Researcher: The target is UPF0102 protein Oweho_2768, from Bacteroidota.

Target sequence: MADHNELGARGEDEAVNFLIKKGYRIKERNWRFVKAEIDIIAENDEWIVMVEVKTRSNDAFGSPEEFVSKAKQKHLIRAANRYLELFPTNKDTRFDIISIVIEPKFLLEHIPEAFYP

Starting nanobody sequence: QLQLVESGGGLVQAGGSMRLSCAASGTLPIRGMGWHRQAPGKQRELVARIVGGEIDYDDSVKGRFTISRDNTKNTVYLQMNSLKVEDTAVYYCAAYTKTETEPVIIIEYYWGQGTQVTVSS

Folding the sequences together gives this model.
């Protein structure tokens, strides 16, 4: 596999571990609808959380617009709507970003409610 | 957890000034605080932040907005001068916590509920 694919998989595993430690249950990984993919779908008693995982090479603080384009947001929202049609719930939906730097030291940045439809 | 309470928003005439404040309460170790904003149909974007004593401003507000922090009260302020119609947005207070647990550094963003700032021409 390409190096970037291996880094993405490591980042996604660490994001899952973080979410579990925060008390979330993992519902899906790599949920696909048409050409859109949600990296992680997680939930707790209050939220269904659609998580985008980004692995990057620097540890500077970022902002939501630096991680997910407007076009990508629309794709993610479309995929999330399909998931909720298949698995109805009374919980509110949230879109989060988890940004991960693996080297030189593992750093995980959690940005809840990174965007809203 | 961490709660953020913004105040100071509202309606202001172009060219005017407004000051936002945000107080954080809770037990989490706050590394930095800042302000982001979201205009209708746009993504939430950074306005200004103070992290570890370093101050960052978005280019669109540089020279007009000033961020300051009162560490004794975990309160951050945004002084907005020379306001323009394009500054109209919901302004969100942000706090950035930092937790170091071997071998991991965790940074978490916390948002306020937002306060509307409307700049009329």
């Amino acid at each position: 596999m390409a190096d970037h694919n291996e880094l993405g998989a490591r980042g996604e595993d660490e994001a899952v571990n973080f979410l579990i430690k925060k008390g979330y249950r993992i519902k899906e990984r790599n949920w696909r609808f048409v050409k859109a993919e949600i990296d992680i779908i997680a939930e707790n008693d209050e939220w269904i959380v659609m998580v985008e995982v980004k692995t990057r090479s620097n540890d500077a603080f970022g902002s939501p617009e630096e991680f997910v384009s407007k076009a990508k947001q629309k794709h993610l929202i479309r995929a999330a709507n399909r998931y909720l049609e298949l698995f109805p719930t009374n919980k509110d939906t949230r879109f989060d970003i988890i940004s991960i730097v693996i080297e030189p030291k593992f750093l995980l940045e959690h940005i809840p409610e990174a965007f809203y439809p | 957890q961490l709660q953020l309470v913004e105040s100071g928003g509202g309606l202001v005439q172009a060219g005017g000034s407004m000051r936002l404040s945000c107080a954080a309460s809770g037990t989490l170790p706050i590394r930095g605080m800042g302000w982001h904003r979201q205009a209708p149909g746009k993504q939430r974007e950074l306005v200004a932040r103070i992290v570890g004593g370093e101050i960052d401003y978005d280019d669109s507000v540089k020279g007009r907005f000033t961020i300051s922090r009162d560490n004794t009260k975990n309160t951050v302020y945004l002084q907005m001068n020379s306001l323009k119609v394009e500054d109209t947005a919901v302004y969100y207070c942000a706090a950035y916590t930092k937790t170091e647990t071997e071998p991991v550094i965790i940074i978490e963003y916390y948002w306020g509920q937002g306060t509307q700032v409307t700049v009329s021409s």

All structures and binding outcomes here are computed predictions, not measurements from an assay.

What happens with aspartate in place of the binder's Glu108, in CDR3?

Modeller: It is predicted to be neutral, so the starting design remains the baseline. Glutamate rests against target Phe18 and forms a salt bridge with target Lys22. The shorter aspartate loses the Phe18 contact but keeps the bridge and hydrogen-bonds to target His110, while binder Arg44 gains a salt bridge with target Glu113. These changes may balance out.

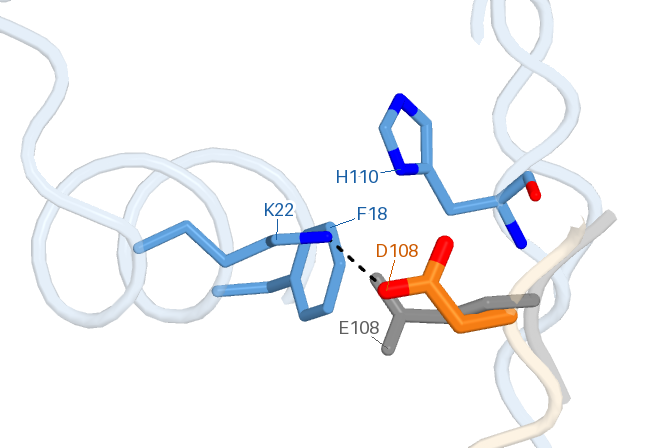
Aspartate (orange) in place of binder Glu108 (gray), with target Phe18, Lys22 and His110 in blue. These views use one predicted model apiece and draw its polar contacts as dashes; the text counts only contacts that most of the models share.

Researcher: And tryptophan in place of Tyr109, next along CDR3?

Modeller: That ranks better and becomes the baseline. Like tyrosine, tryptophan contacts target Ile111, hydrogen-bonds to Glu109 and pairs its backbone with His110. It gives up target Phe61 and a hydrogen bond to Gly62, but reaches Pro64. Elsewhere, the framework gains contacts with target Phe115 and Tyr116, and binder Glu45 no longer lies near the like charge of target Glu65. The larger ring probably fills this site better while still donating a hydrogen bond.

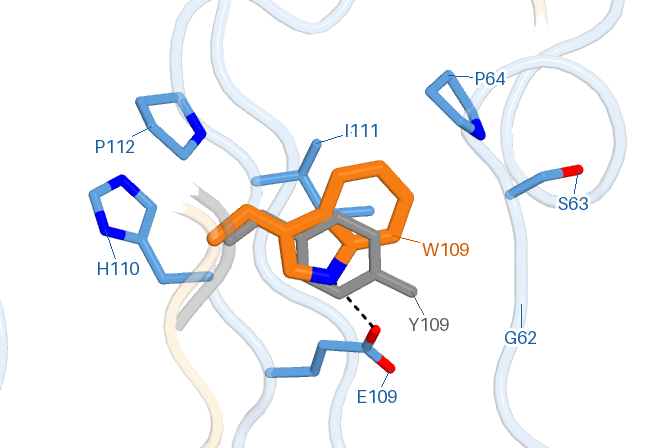
Tryptophan in place of binder Tyr109, with target Gly62, Pro64, Glu109 and Ile111.

Researcher: What about valine in place of that Trp109?

Modeller: The variant is far less likely to bind, by the model. Valine retains the backbone bond to target His110 and touches Ile111, but loses Pro64 and Glu109. It seems too small to span the site, and its side chain cannot hydrogen-bond.

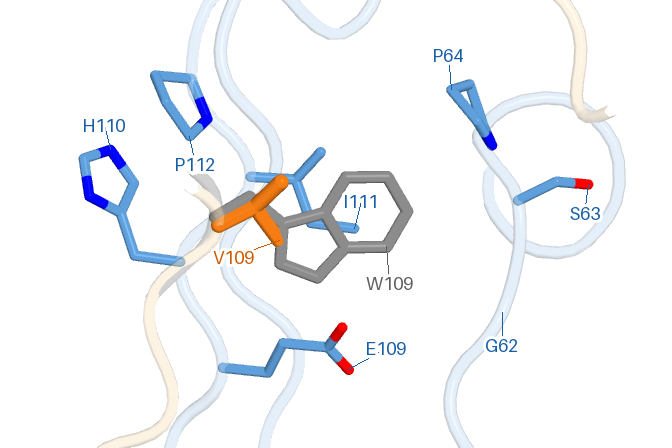
Valine in place of binder Trp109, with target Pro64, Glu109, His110 and Ile111.

Researcher: In CDR2, how does leucine in place of Arg49 fare?

Modeller: It ranks far worse. Arginine donates a hydrogen bond to the backbone of target Gly62, whereas leucine makes no lasting contact. Binder Val51 also loses target Phe61, suggesting that the long polar side chain helps hold CDR2 against this target loop.

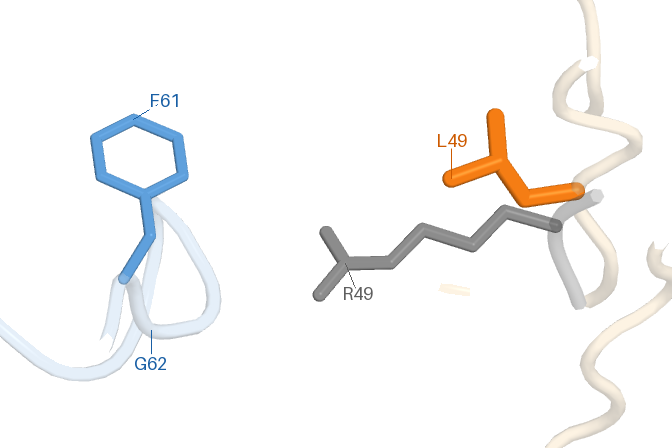
Leucine in place of binder Arg49, with target Phe61 and Gly62.

Researcher: Back in CDR3, what does threonine in place of Ile107 do?

Modeller: It is predicted to be strongly deleterious. Isoleucine lies against target Phe61, Leu107 and Glu109, and its backbone pairs with Leu108 and His110 in a target strand. The variant cannot be placed reliably, so its contacts are unknown. Threonine is similarly branched, but its hydroxyl may be unwelcome in this largely nonpolar spot.

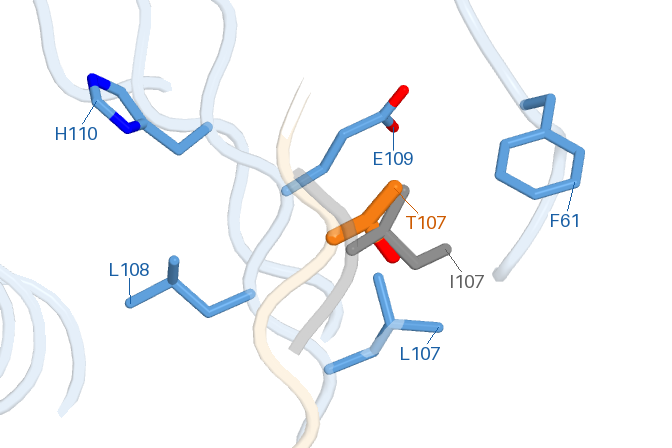
Threonine in place of binder Ile107, overlaid on the baseline pose, with target Phe61, Leu107 and Glu109.

Researcher: And proline in place of the binder's neighbouring Ile106?

Modeller: By the model, binding becomes much less likely. Isoleucine covers target Phe18 and Leu108, and with proline no trustworthy arrangement emerges. Proline offers less hydrophobic reach and constrains the backbone, which could disturb the strand pairing on either side.

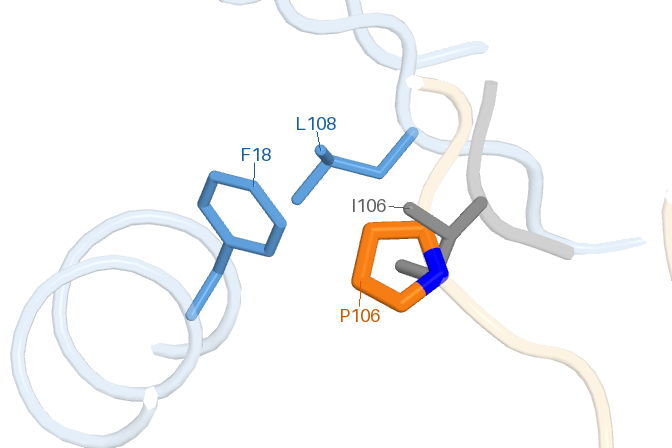
Proline in place of binder Ile106, overlaid on the baseline pose, with target Phe18 and Leu108.

Researcher: How about phenylalanine in place of binder Ile107?

Modeller: That ranks worse. It keeps isoleucine's contacts with target Phe61, Leu107 and Glu109, along with the backbone pairing, but binder Trp109 stops packing against target Glu109. The bulkier ring may crowd the tryptophan.

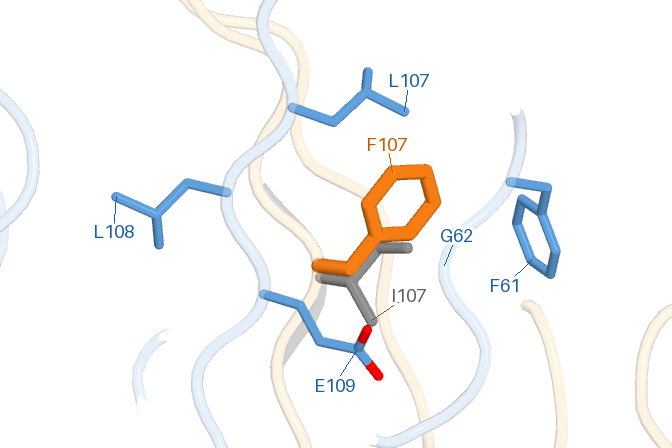
Phenylalanine in place of binder Ile107, with target Phe61, Leu107 and Glu109.

Researcher: What follows from tyrosine in place of binder Glu108?

Modeller: The substitution is predicted to be highly deleterious. Glutamate touches target Phe18 and pairs with Lys22, while the variant has no dependable placement. A ring might seem a good partner for Phe18, but tyrosine cannot supply the salt bridge, which probably matters more.

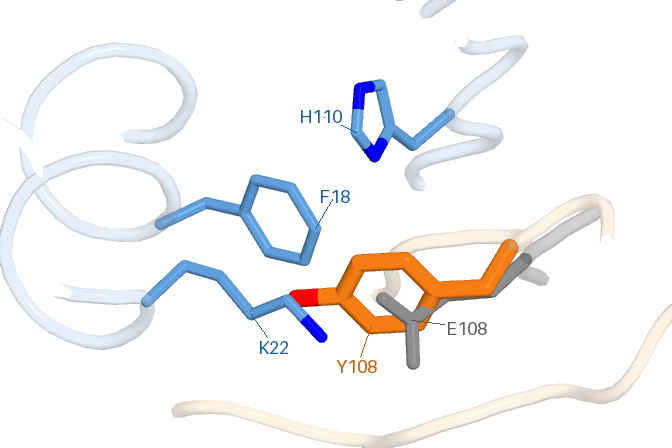
Tyrosine in place of binder Glu108, overlaid on the baseline pose, with target Phe18, Lys22 and His110.

Researcher: And tryptophan in place of the same Glu108?

Modeller: It also ranks far worse, and the complex is too uncertain to read contacts from. Again the charge facing target Lys22 is gone, and the large ring may be hard to accommodate.

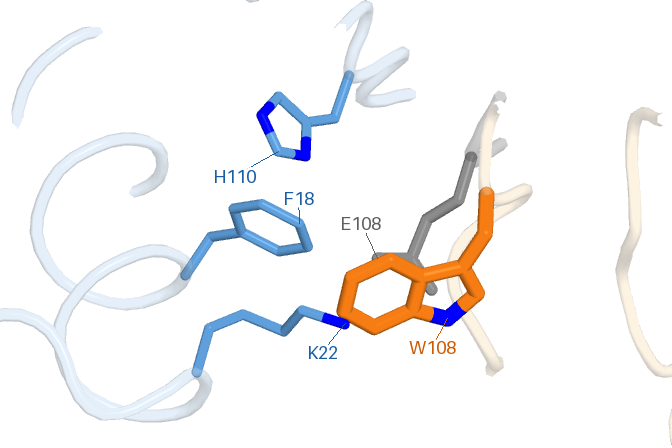
Tryptophan in place of binder Glu108, overlaid on the baseline pose, with target Phe18, Lys22 and His110.

Researcher: What does aspartate in place of Tyr110, at the end of CDR3, do?

Modeller: The model makes this variant far less likely to bind and cannot position it with confidence. Tyrosine only grazes target Lys22, so the contacts do not explain the drop. The ring might support the shape of CDR3 itself.

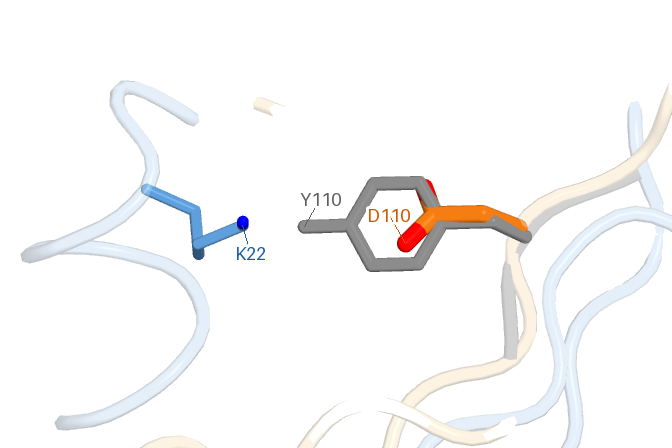
Aspartate in place of binder Tyr110, overlaid on the baseline pose, with target Lys22.

Researcher: How does isoleucine in place of binder Glu108 compare with the baseline?

Modeller: It ranks far worse, with no reliable docking. Isoleucine is much smaller than the aromatic replacements, so bulk alone is an unlikely cause. Since aspartate is tolerated without touching target Phe18, the simplest inference is that this position needs a negative charge for target Lys22.

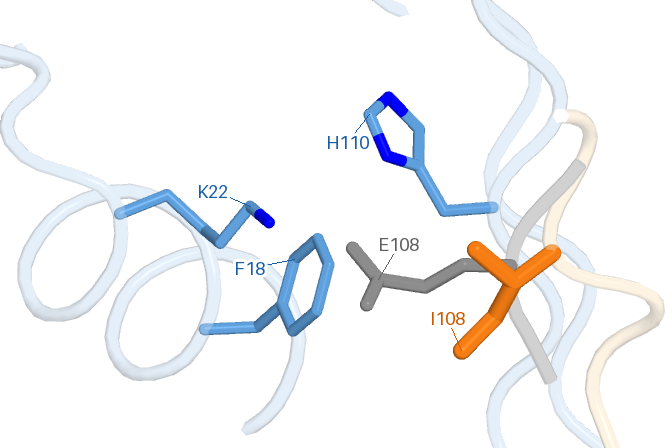
Isoleucine in place of binder Glu108, overlaid on the baseline pose, with target Phe18, Lys22 and His110.

Researcher: And valine in place of Arg49 in CDR2?

Modeller: That is predicted to be deleterious, though less so than leucine. The hydrogen bond to target Gly62 disappears, and valine finds no stable partner. Here binder Val51 keeps its contact with target Phe61, which may soften the loss.

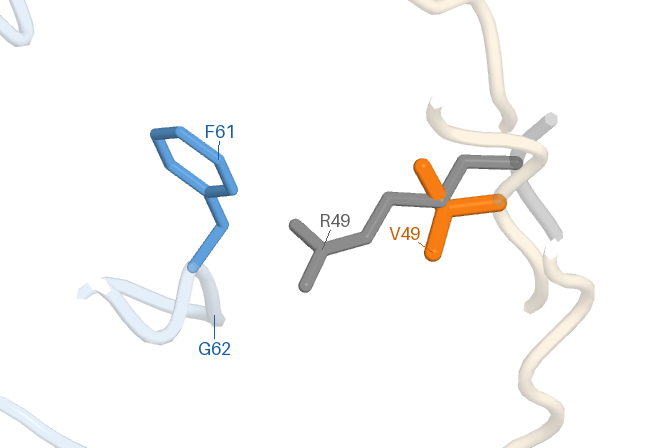
Valine in place of binder Arg49, with target Phe61 and Gly62.

Researcher: What about tyrosine in place of Pro103 in CDR3?

Modeller: This variant is more likely to bind, by the model, and becomes the baseline. Proline only brushes target Phe106, and tyrosine touches Lys105 and Phe106 just as lightly. However, the backbone of binder Thr101 gains a hydrogen bond to target Lys105. Removing proline may let the loop settle more favorably.

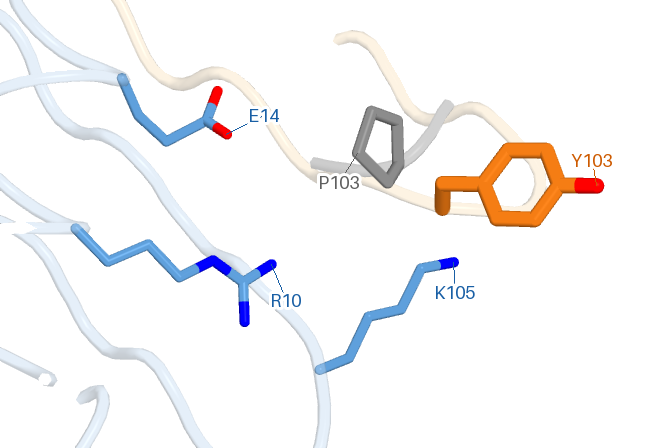
Tyrosine in place of binder Pro103, with target Arg10, Glu14 and Lys105.

Researcher: How does aspartate in place of Gly52, in CDR2, fare?

Modeller: It is predicted to be beneficial and joins Tyr103 and Trp109 in the baseline. Neither glycine nor aspartate consistently touches the target, so the contacts leave this gain unexplained.

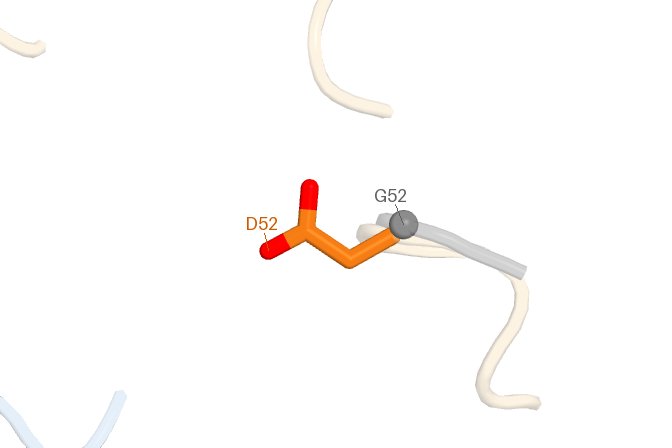
Aspartate in place of binder Gly52, with no target residue near enough to be drawn.

Researcher: What happens with phenylalanine in place of binder Trp109?

Modeller: It ranks far worse. In this baseline, tryptophan contacts target Phe61, Pro64 and Ile111 and hydrogen-bonds to Glu109. Phenylalanine keeps Phe61, Ile111 and the backbone pairing, but misses Pro64 and can only lean against Glu109. Binder Trp111 also stops packing against target Pro112, although binder Arg44 gains a hydrogen bond to the backbone of target Glu113. An aromatic ring alone seems insufficient without a hydrogen-bond donor.

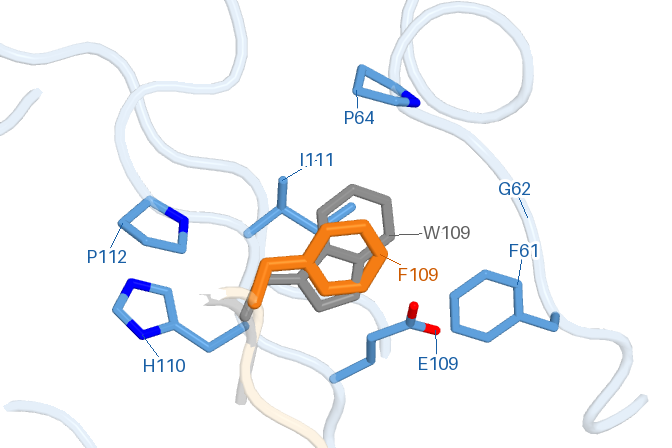
Phenylalanine in place of binder Trp109, with target Phe61, Pro64, Glu109 and Ile111.

Researcher: And valine in place of binder Ile107?

Modeller: It ranks about the same, so isoleucine stays. Valine loses target Leu107 but preserves the Glu109 contact and the backbone bonds to Leu108 and His110. Taken with threonine and phenylalanine, this suggests a preference for a compact, branched, nonpolar side chain.

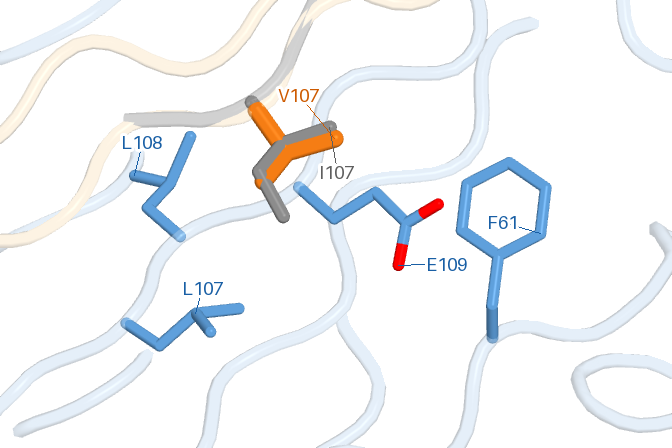
Valine in place of binder Ile107, with target Phe61, Leu107, Leu108 and Glu109.

Researcher: Which variant is best overall?

Modeller: The one with aspartate in place of Gly52, tyrosine in place of Pro103 and tryptophan in place of Tyr109. It ranks far better than the start, and its interface is predicted with confidence.

Final sequence: QLQLVESGGGLVQAGGSMRLSCAASGTLPIRGMGWHRQAPGKQRELVARIVDGEIDYDDSVKGRFTISRDNTKNTVYLQMNSLKVEDTAVYYCAAYTKTETEYVIIIEWYWGQGTQVTVSS

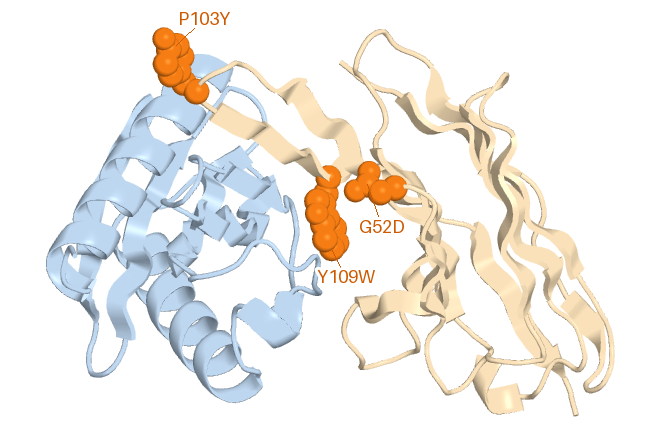
The final complex, with the target pale blue, the binder pale orange and side chains that differ from the start as orange spheres.

Researcher: What does this target want from a binder?

Modeller: The predictions favor a CDR3 that runs alongside the target's strand, with the backbones of binder residues 105, 107 and 109 bonded to target Phe106, Leu108 and His110. Along that stretch they favor isoleucine at binder position 106 against target Phe18, isoleucine or valine at 107, and an acidic side chain at 108 for target Lys22. Tryptophan does best at 109, where it both reaches target Pro64 and hydrogen-bonds to target Glu109.

In CDR2, they favor Arg49 bonding to the backbone of the target's Phe61 and Gly62 loop, while the framework adds contacts from target Pro112 to Tyr116. Binder Asp52, Tyr103 and Tyr110 are preferred despite little or no direct contact.

By the same predictions, the binder should avoid proline at 106, a polar or bulky residue at 107, an uncharged one at 108, a side chain with no donor at 109, aspartate at 110, and a shorter nonpolar side chain at 49.